Client: What are we binding? I have a DinB-like domain-containing protein from Chloroflexota, possibly just one domain of it: MDALGFMKQTLDFIHRGFRGAPEGLSDHQLHFVPEGQSHSVAWCMWHAARIEDLFFQQIFQGKPAEWETGGWAAKTGLPEKGFGTGQTTEDAAALRIASLEQFREYQARVAELSVAFLESASKEDLEREVKLGERTEKLGESINLHLVIHLNGHRGEVNLLRGMMGFDPVLLNQGG

My starting design is an antibody Fv: VH: QVQLVQSGAEVKKPGASVKVSCKASGYDFDWFEMHWVRQAPGQGLEWMGEILPLIGYTNYNEKFKSRVTMTRDTSTSTVYMELSSLRSEDTAVYYCARDKGDGALGLWGQGTTVTVSS VL: DIQMTQSPSSLSASVGDRVTITCRASQGIGKFLAWYQQKPGKAPKLLIYSASRLHTGVPSRFSGSGSGTDFTFTISSLQPEDIATYYCQQYATTPSTFGQGTKLEIK

In silico complex, binder last:
Amino acid sequence: MDALGFMKQTLDFIHRGFRGAPEGLSDHQLHFVPEGQSHSVAWCMWHAARIEDLFFQQIFQGKPAEWETGGWAAKTGLPEKGFGTGQTTEDAAALRIASLEQFREYQARVAELSVAFLESASKEDLEREVKLGERTEKLGESINLHLVIHLNGHRGEVNLLRGMMGFDPVLLNQGG
Amino acid sequence: QVQLVQSGAEVKKPGASVKVSCKASGYDFDWFEMHWVRQAPGQGLEWMGEILPLIGYTNYNEKFKSRVTMTRDTSTSTVYMELSSLRSEDTAVYYCARDKGDGALGLWGQGTTVTVSS
Amino acid sequence: DIQMTQSPSSLSASVGDRVTITCRASQGIGKFLAWYQQKPGKAPKLLIYSASRLHTGVPSRFSGSGSGTDFTFTISSLQPEDIATYYCQQYATTPSTFGQGTKLEIK
């Protein structure tokens, strides 16, 4: 399995985890924040999709985010701006998805666009440089750090939150 | 301490350009959009545009789009707003303001007075 | 562009009075509305965001309500230090737009 194949498989597992994140949860449970914490399942879902959209559309391709072009802030009742990074604990805890149905459509669209980018990419593209603020990273390293490692961390938060509420974790591979 | 500190007052002639700076400190500069808002003497607030420092992505008010350029220097945590082809009606106080992460402007610079006189 | 119509344009009230300022959007903006206070010679200060949420450090006498097109800002008991001009802002769509302001004075 080459690096592109590994990235596609890993991203598919992450997409499955976040697609399953709200399964069985009421609206209250979707927005549950443990005492002394700031992240809900809703927050993790929102943050993950917004970061993926930012990287795959804006950073890697110079395209507008799907968030903007699809008008998803209005449809979902979520903020037009922001990604969750650097957010105060009060604002993070207050985040609410008004329409889960609309958000799941955004989430699916972002996943589709990310996969399309990876399907079109070559091994040589992974060595291409991308810029984040002052830093320069290789595309492949940027995917690994910001999309694989980072988002999988938030998937772990989802499963912890689900467990605290008495739900099964969202499993990536049922055959194991 | 979280703050935005702007460059000093400017006096310009019509047809010139002005470049106002806004230095941020005390927060994660790259991840919060910076907005520019101006206020003519005795008038209300007018949104000029925004920049996301992480990638330099800008959105400009169409009124200014042909004359405004917003840039940033991430190594110094500074954003810039340049307005060209100045006219007397561009006389105003120019504010930078940091987005809270949702579009509301929770932190403001002290303002930079730009006077355009013939 | 979304027009923000703020009323009244000026207002005089006594210390202790309940003060109400309204803001109307030309089309629906959900709850993406902020209120600002500006004192002479100073930058605006955020008071309320998301139509009704108090910004950190803002006294509880300030409040906001509304959604869609009609919004209300209230000072429950006017204090001398509340003399200022107040602005609403929509941030639902680009370009963000402000109301024309309400100048508040003490009788």
């Amino acid at each position: 399995m080459d690096a592109l194949g590994f990235m596609k498989q890993t991203l598919d597992f992450i997409h499955r985890g976040f697609r399953g994140a709200p399964e069985g949860l009421s609206d209250h449970q979707l927005h549950f924040v443990p005492e002394g914490q700031s992240h809900s399942v809703a927050w993790c879902m929102w943050h993950a999709a917004r970061i993926e959209d930012l990287f795959f559309q804006q950073i890697f391709q110079g395209k507008p985010a799907e968030w903007e072009t699809g008008g998803w802030a209005a449809k979902t009742g979520l903020p037009e701006k922001g990604f969750g990074t650097g957010q105060t604990t009060e604002d993070a805890a207050a985040l609410r998805i008004a329409s889960l149905e609309q958000f799941r459509e955004y989430q699916a669209r972002v996943a589709e666009l990310s996969v399309a980018f990876l399907e079109s990419a070559s091994k040589e593209d992974l060595e291409r440089e991308v810029k984040l603020g002052e830093r320069t990273e290789k595309l492949g390293e940027s995917i690994n750090l910001h999309l694989v490692i980072h988002l999988n961390g938030h998937r772990g938060e989802v499963n912890l939150l689900r467990g605290m509420m008495g739900f099964d974790p969202v499993l990536l591979n049922q055959g194991g | 301490q979280v703050q935005l500190v702007q460059s000093g007052a400017e006096v310009k002639k019509p047809g010139a350009s002005v470049k106002v700076s806004c230095k941020a400190s005390g927060y994660d500069f790259d991840w919060f959009e910076m907005h520019w808002v101006r206020q003519a003497p005795g008038q209300g607030l007018e949104w000029m545009g925004e920049i996301l420092p992480l990638i330099g992505y800008t959105n400009y008010n169409e009124k200014f789009k042909s004359r405004v350029t917003m840039t940033r220097d991430t190594s110094t945590s500074t954003v810039y707003m340049e307005l060209s082809s100045l006219r007397s009606e561009d006389t105003a106080v120019y504010y930078c303001a940091r987005d809270k992460g949702d579009g509301a402007l929770g932190l403001w610079g002290q303002g930079t007075t730009v006077t355009v006189s013939s | 562009d979304i027009q923000m119509t703020q009323s009244p344009s000026s207002l005089s009230a006594s210390v202790g009075d309940r003060v109400t300022i309204t803001c109307r959007a030309s089309q629906g903006i959900g709850k993406f509305l902020a209120w600002y206070q500006q004192k002479p010679g100073k930058a605006p200060k955020l008071l309320i965001y998301s139509a009704s949420r108090l910004h950190t450090g803002v006294p509880s006498r300030f409040s906001g309500s509304g959604s869609g097109t009609d919004f209300t800002f209230t000072i429950s008991s006017l204090q001398p230090e509340d003399i200022a001009t107040y602005y609403c802002q929509q941030y639902a769509t680009t370009p963000s737009t402000f109301g024309q302001g309400t100048k508040l004075e003490i009788k």

Consultant: The site combines a long target loop, from Gly77 to Gln87, with helical residues including Ile51, Glu68 and Asp91, and a neighbouring patch at Leu132 to Glu134. Numbering runs sequentially along each chain, without an antibody scheme. Every structure and binding outcome here is computed, and none is measured.

Client: In which direction does heavy-chain Leu54Pro shift affinity?

Consultant: Sharply downward, by prediction. This CDR-H2 leucine rests against target Leu132 and makes a backbone hydrogen bond with target Gly133. With proline, no reliable pose emerges. Proline lacks a backbone NH and restricts the loop, which may disrupt that pairing.

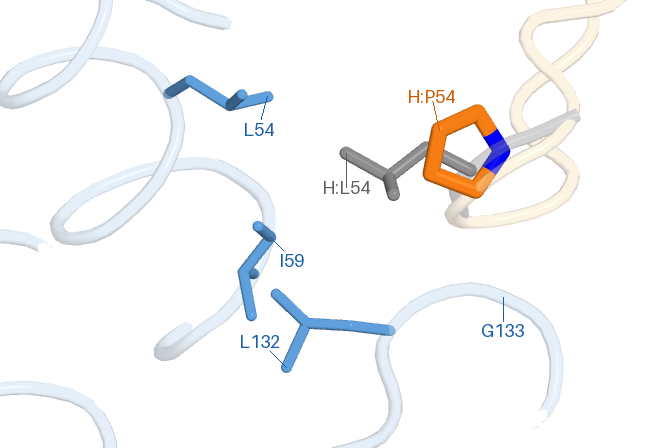
Heavy-chain Leu54Pro, overlaid on the earlier pose near target Leu132 and Gly133, with the old side chain gray, the new one orange and target residues blue. In every panel, a dashed line is a polar contact in that particular model; the description keeps to bonds found in a majority of the models.

Client: How does heavy-chain Trp31Glu stack up against the current lead?

Consultant: It is predicted to fall far behind. The CDR-H1 tryptophan covers target Ile51, Leu54, Phe83 and Thr85, and the glutamate variant has no dependable placement. A smaller, charged side chain probably suits this largely hydrophobic patch poorly.

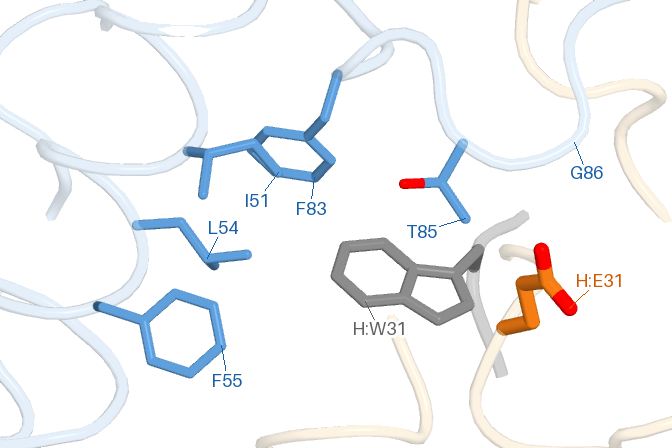
Heavy-chain Trp31Glu beside target Ile51, Leu54, Phe83 and Thr85.

Client: Would light-chain Phe32Trp outcompete the current lead?

Consultant: Plausibly yes, the model says, so it becomes the lead. In CDR-L1, phenylalanine touches target Gly77, Leu78 and Pro79, while tryptophan keeps only the latter two. Heavy-chain Asp99 also loses contact with target Lys81. The broader ring may cover the leucine and proline better, but the contacts alone don't explain the gain.

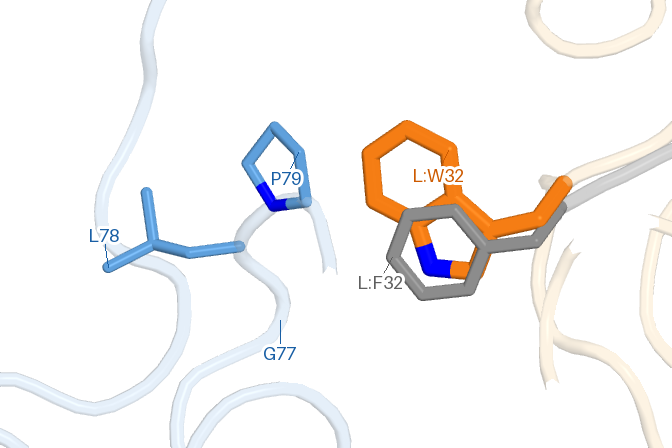
Light-chain Phe32Trp beside target Gly77, Leu78 and Pro79.

Client: Does light-chain Trp32Arg reduce binding?

Consultant: Yes, predicted binding drops steeply. The ring against target Leu78 and Pro79 is gone, and the complex can no longer be modelled with confidence. Those nonpolar residues presumably prefer an aromatic face to a flexible, charged chain.

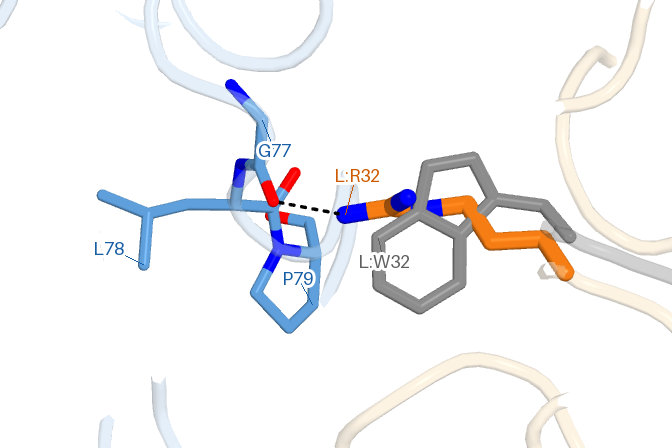
Light-chain Trp32Arg beside target Leu78 and Pro79.

Client: Do heavy-chain Phe32Leu and Gly101Asp together improve, impair or maintain binding?

Consultant: They likely improve it, and both carry forward. Leu32 only grazes target Gly86, which phenylalanine sat against. In CDR-H3, Gly101 had a backbone hydrogen bond to target Gly82. Asp101 instead contacts Gly82 and Gly86 and hydrogen-bonds to the target backbone at Phe83 and Gly84. Light-chain Arg53 gains a bond to the backbone of target Glu90, while heavy-chain Trp31 and Glu33 lose contact with target Phe83 and Lys81, respectively. A carboxylate suits exposed backbone NH groups, though neither mutation is tested alone.

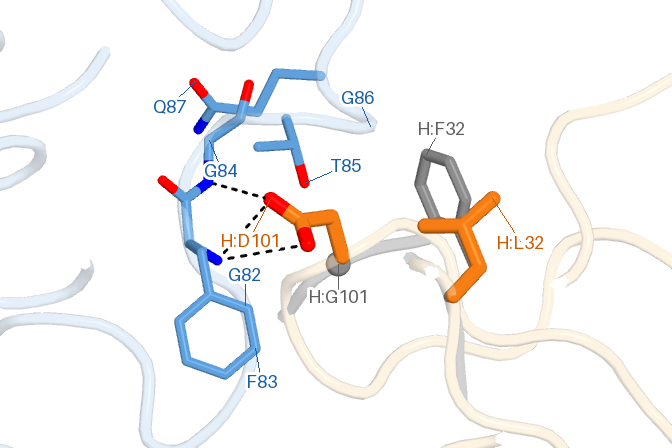
Heavy-chain Gly101Asp and Phe32Leu along the target loop from Gly82 to Gln87.

Client: Do heavy-chain Glu33Gln and Asp101Glu, with light-chain Trp32Tyr, bring stronger binding?

Consultant: No, modelled binding weakens greatly. Glu33 only brushed target Lys81, but Asp101 bonded to the target loop and Trp32 covered target Leu78 and Pro79. The variant yields no trustworthy pose. Glutamate may be too long for those backbone bonds, or tyrosine too small a replacement, but the three effects can't be separated.

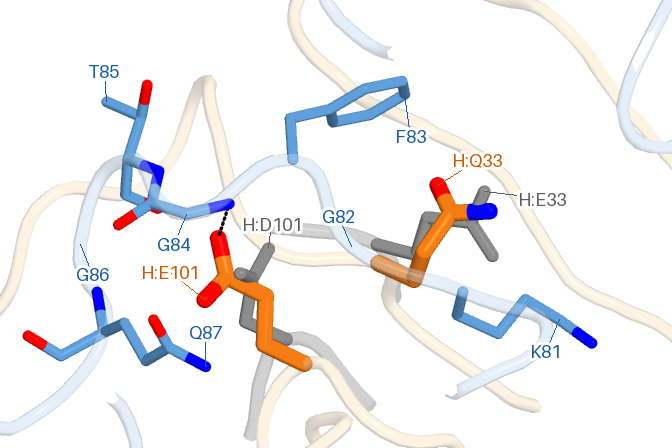
Heavy-chain Asp101Glu and Glu33Gln near target Lys81, Gly82, Phe83 and Gly84.

Client: Which way does heavy-chain Glu33Tyr move affinity?

Consultant: Upward, in the prediction, making this the current lead. The CDR-H1 glutamate scarcely reached target Lys81, whereas tyrosine lies against it. An aromatic ring can support lysine's long hydrocarbon stem, which probably helps more than a poorly placed opposite charge.

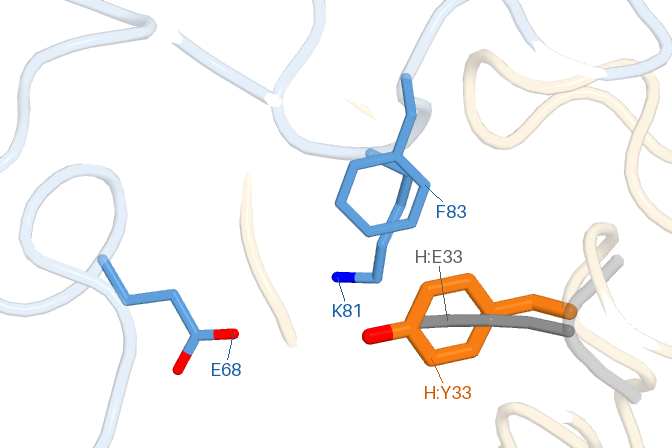
Heavy-chain Glu33Tyr near target Glu68, Lys81 and Phe83.

Client: How does heavy-chain Leu52Ile with Asp101Ser compare with the current lead?

Consultant: It comes out far behind computationally. Leu52 in CDR-H2 sat against target Phe83, and Asp101 bonded to the target backbone from Gly82 to Gly84. No convincing pose remains. Serine lacks aspartate's charge and reach, and isoleucine branches closer to the backbone than leucine, so either could be responsible.

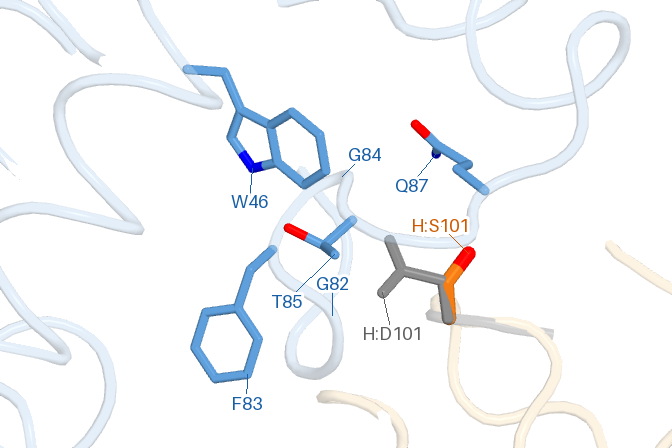
Heavy-chain Asp101Ser near target Gly82, Phe83, Gly84 and Gln87.

Client: Would heavy-chain Leu52Asn with Lys100Arg outcompete the current lead?

Consultant: No, it is expected to lose badly. Leu52 met target Phe83 and Lys100 formed a salt bridge with target Asp91, but the variant's placement is unresolved. Asparagine puts a polar group by an aromatic ring, and arginine keeps the charge with a different shape. This step can't tell us which matters.

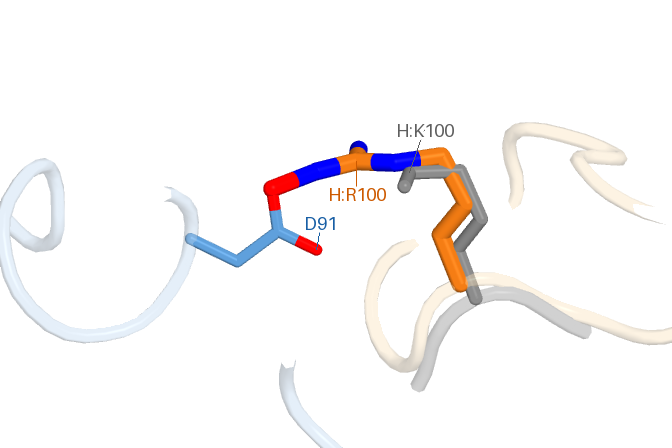
Heavy-chain Lys100Arg near target Asp91.

Client: Do light-chain Gly30Tyr, Ala92Ser and Thr94Asn reduce binding?

Consultant: No, they increase predicted binding, and all three are kept. In CDR-L1, Tyr30 reaches target Gly77, where glycine had no steady contact. In CDR-L3, Ser92 skims target Glu80 as alanine did, and Asn94 preserves threonine's hydrogen bond to target Lys81. Heavy-chain Trp31 regains target Phe83, and heavy-chain His35 meets Lys81. Wider coverage of the loop may help, but the credit belongs to the set.

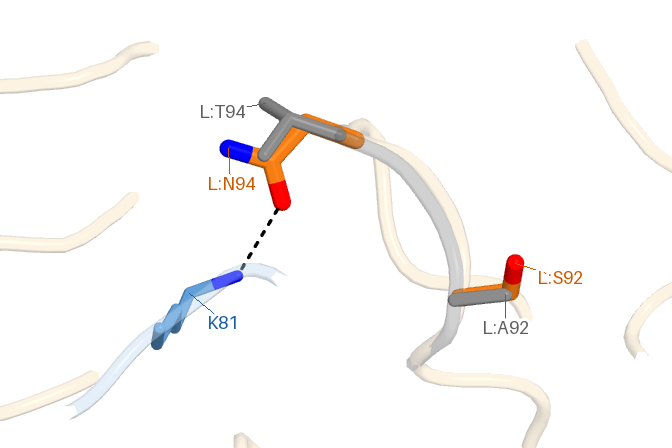
Light-chain Thr94Asn and Ala92Ser near target Lys81.

Client: What is your estimate for heavy-chain Leu32Phe with Tyr57Lys?

Consultant: Binding is likely maintained, so the lead stays unchanged. Either residue at 32 contacts target Gly86. In CDR-H2, Lys57 turns a hydrogen bond with target Glu68 into a salt bridge. Heavy-chain Ile55 and Asp101 pick up target Gln58 and Gln87, respectively, but light-chain Arg53 loses a salt bridge to target Asp91. These shifts may cancel.

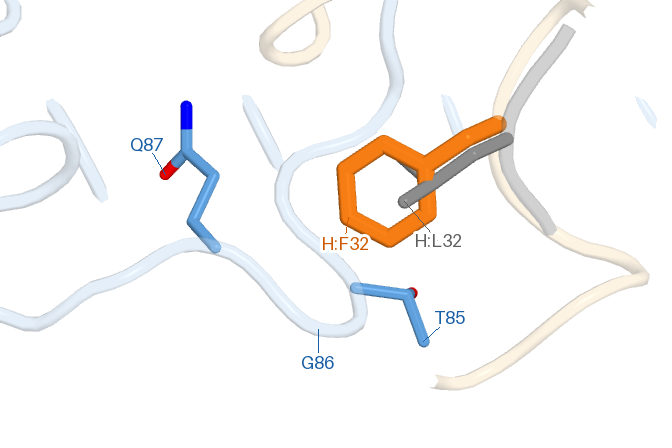
Heavy-chain Leu32Phe beside target Thr85, Gly86 and Gln87.

Client: Does heavy-chain Leu32Ile with Asp102Ser give stronger binding?

Consultant: No, computed binding weakens. Ile32 still touches target Gly86, and Ser102 in CDR-H3 still touches target Pro79. However, heavy-chain Asp101 loses its backbone hydrogen bond with target Gly82, suggesting that one or both mutations subtly disturb how CDR-H3 sits.

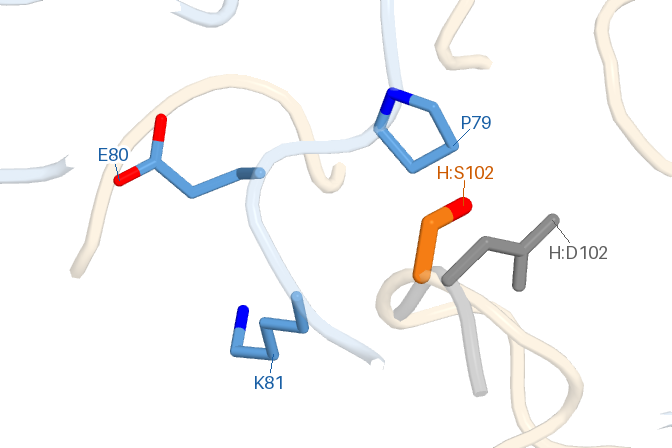
Heavy-chain Asp102Ser beside target Pro79, Glu80 and Lys81.

Client: Where do heavy-chain His35Tyr and light-chain Tyr49His send affinity?

Consultant: Downward; it likely drops. Tyr35 has only slight contact with target Lys81, which histidine lay against. The shorter His49, in the framework, loses tyrosine's hydrogen bond and close contact with target Asp91. Heavy-chain Asp101 gains contacts with target Gly84 and Gly86, but heavy-chain Trp31 slips from target Ile51 and Phe83, and heavy-chain Glu50 loses packing against Lys81. The pair seems to loosen several anchors at once.

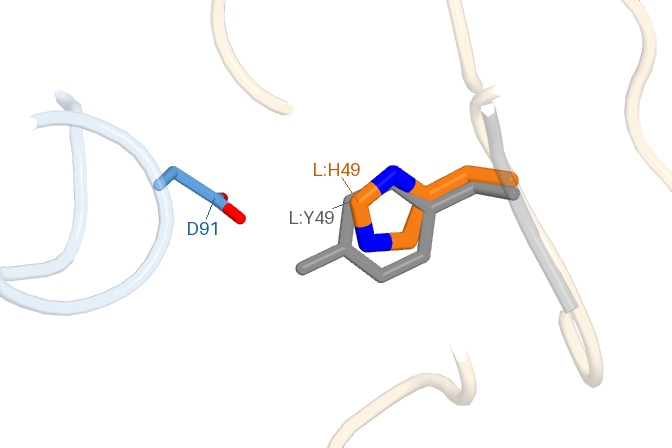
Light-chain Tyr49His near target Asp91.

Client: How does heavy-chain Tyr57Lys with light-chain Pro95Thr stack up?

Consultant: It is predicted to be ahead, and becomes the current lead. Lys57 again replaces the hydrogen bond to target Glu68 with a salt bridge, while neither residue at light-chain 95 makes steady target contact. Light-chain Asn94 switches its hydrogen bond from target Lys81 to Glu68, and the backbone of light-chain Thr93 bonds to Lys81. Heavy-chain Ile55 gains target Gln58, and heavy-chain His35 leaves Lys81. Replacing proline may let CDR-L3 adjust. Since Tyr57Lys only drew level when paired with Leu32Phe, the salt bridge can't take sole credit.

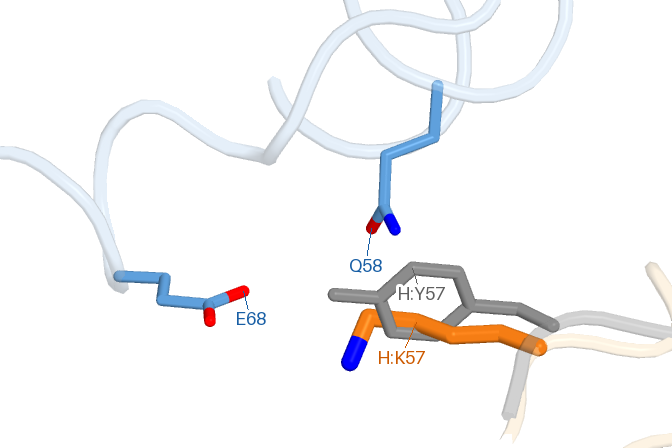
Heavy-chain Tyr57Lys near target Gln58 and Glu68.

Client: Would heavy-chain Asp99Ile outcompete the current lead?

Consultant: No, it would plausibly lose by a wide margin in the model. Both side chains hardly touch target Lys81, yet heavy-chain Asp101 loses its backbone bond to target Gly82 and sits near the like-charged target Asp91. Heavy-chain Glu50 and Ser75 lose packing against target Lys81 and Glu134, respectively, although light-chain Asn94 regains its bond to Lys81. Asp99 may hold CDR-H3 in shape, a role a hydrophobic residue would struggle to fill.

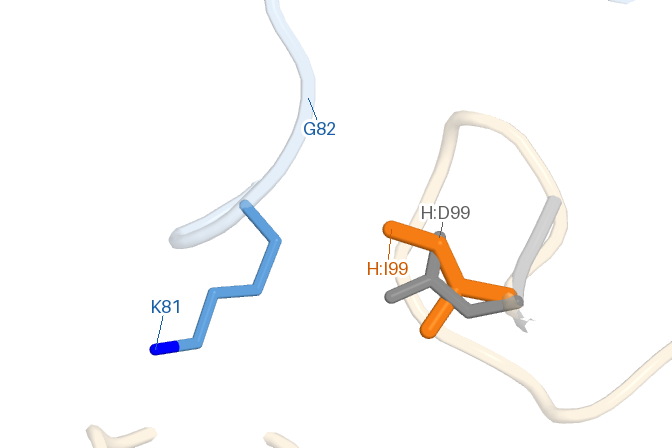
Heavy-chain Asp99Ile near target Lys81 and Gly82.

Client: Which design comes out best overall?

Consultant: The one from the Tyr57Lys and Pro95Thr step, predicted to bind far better than the start, with a confidently modelled interface. It carries heavy-chain Phe32Leu, Glu33Tyr, Tyr57Lys and Gly101Asp, plus light-chain Gly30Tyr, Phe32Trp, Ala92Ser, Thr94Asn and Pro95Thr.

Its sequence is: VH: QVQLVQSGAEVKKPGASVKVSCKASGYDFDWLYMHWVRQAPGQGLEWMGEILPLIGKTNYNEKFKSRVTMTRDTSTSTVYMELSSLRSEDTAVYYCARDKDDGALGLWGQGTTVTVSS VL: DIQMTQSPSSLSASVGDRVTITCRASQGIYKWLAWYQQKPGKAPKLLIYSASRLHTGVPSRFSGSGSGTDFTFTISSLQPEDIATYYCQQYSTNTSTFGQGTKLEIK

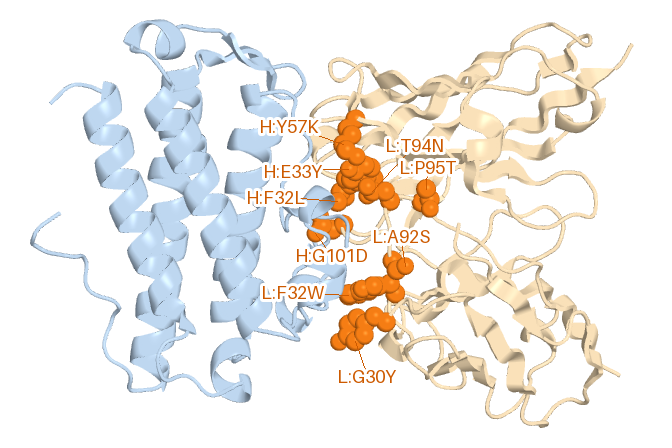
The final complex, with the target pale blue, the binder pale orange and side chains that differ from the start as orange spheres.

Client: So what does this target want from a binder?

Consultant: The predictions favor large aromatics on its nonpolar surfaces: heavy-chain Trp31 over the target's Ile51 and Phe83 patch, light-chain Trp32 on target Leu78 and Pro79, and heavy-chain Tyr33 along target Lys81. They also favor heavy-chain Leu54 against target Leu132, with its backbone bonded to Gly133.

With less certainty, since these positions only change in combination, they favor heavy-chain Asp101 against the target loop's backbone, heavy-chain Leu52 by target Phe83 and light-chain Tyr30 by target Gly77. Charges are paired in the best model: heavy-chain Glu50 with target Lys81, heavy-chain Lys57 with target Glu68, and heavy-chain Lys100 and light-chain Arg53 with target Asp91, which also takes a hydrogen bond from light-chain Tyr49.

They argue against charged replacements for either tryptophan, proline at heavy-chain 54, and isoleucine at heavy-chain 99, where aspartate appears to matter despite hardly touching the target.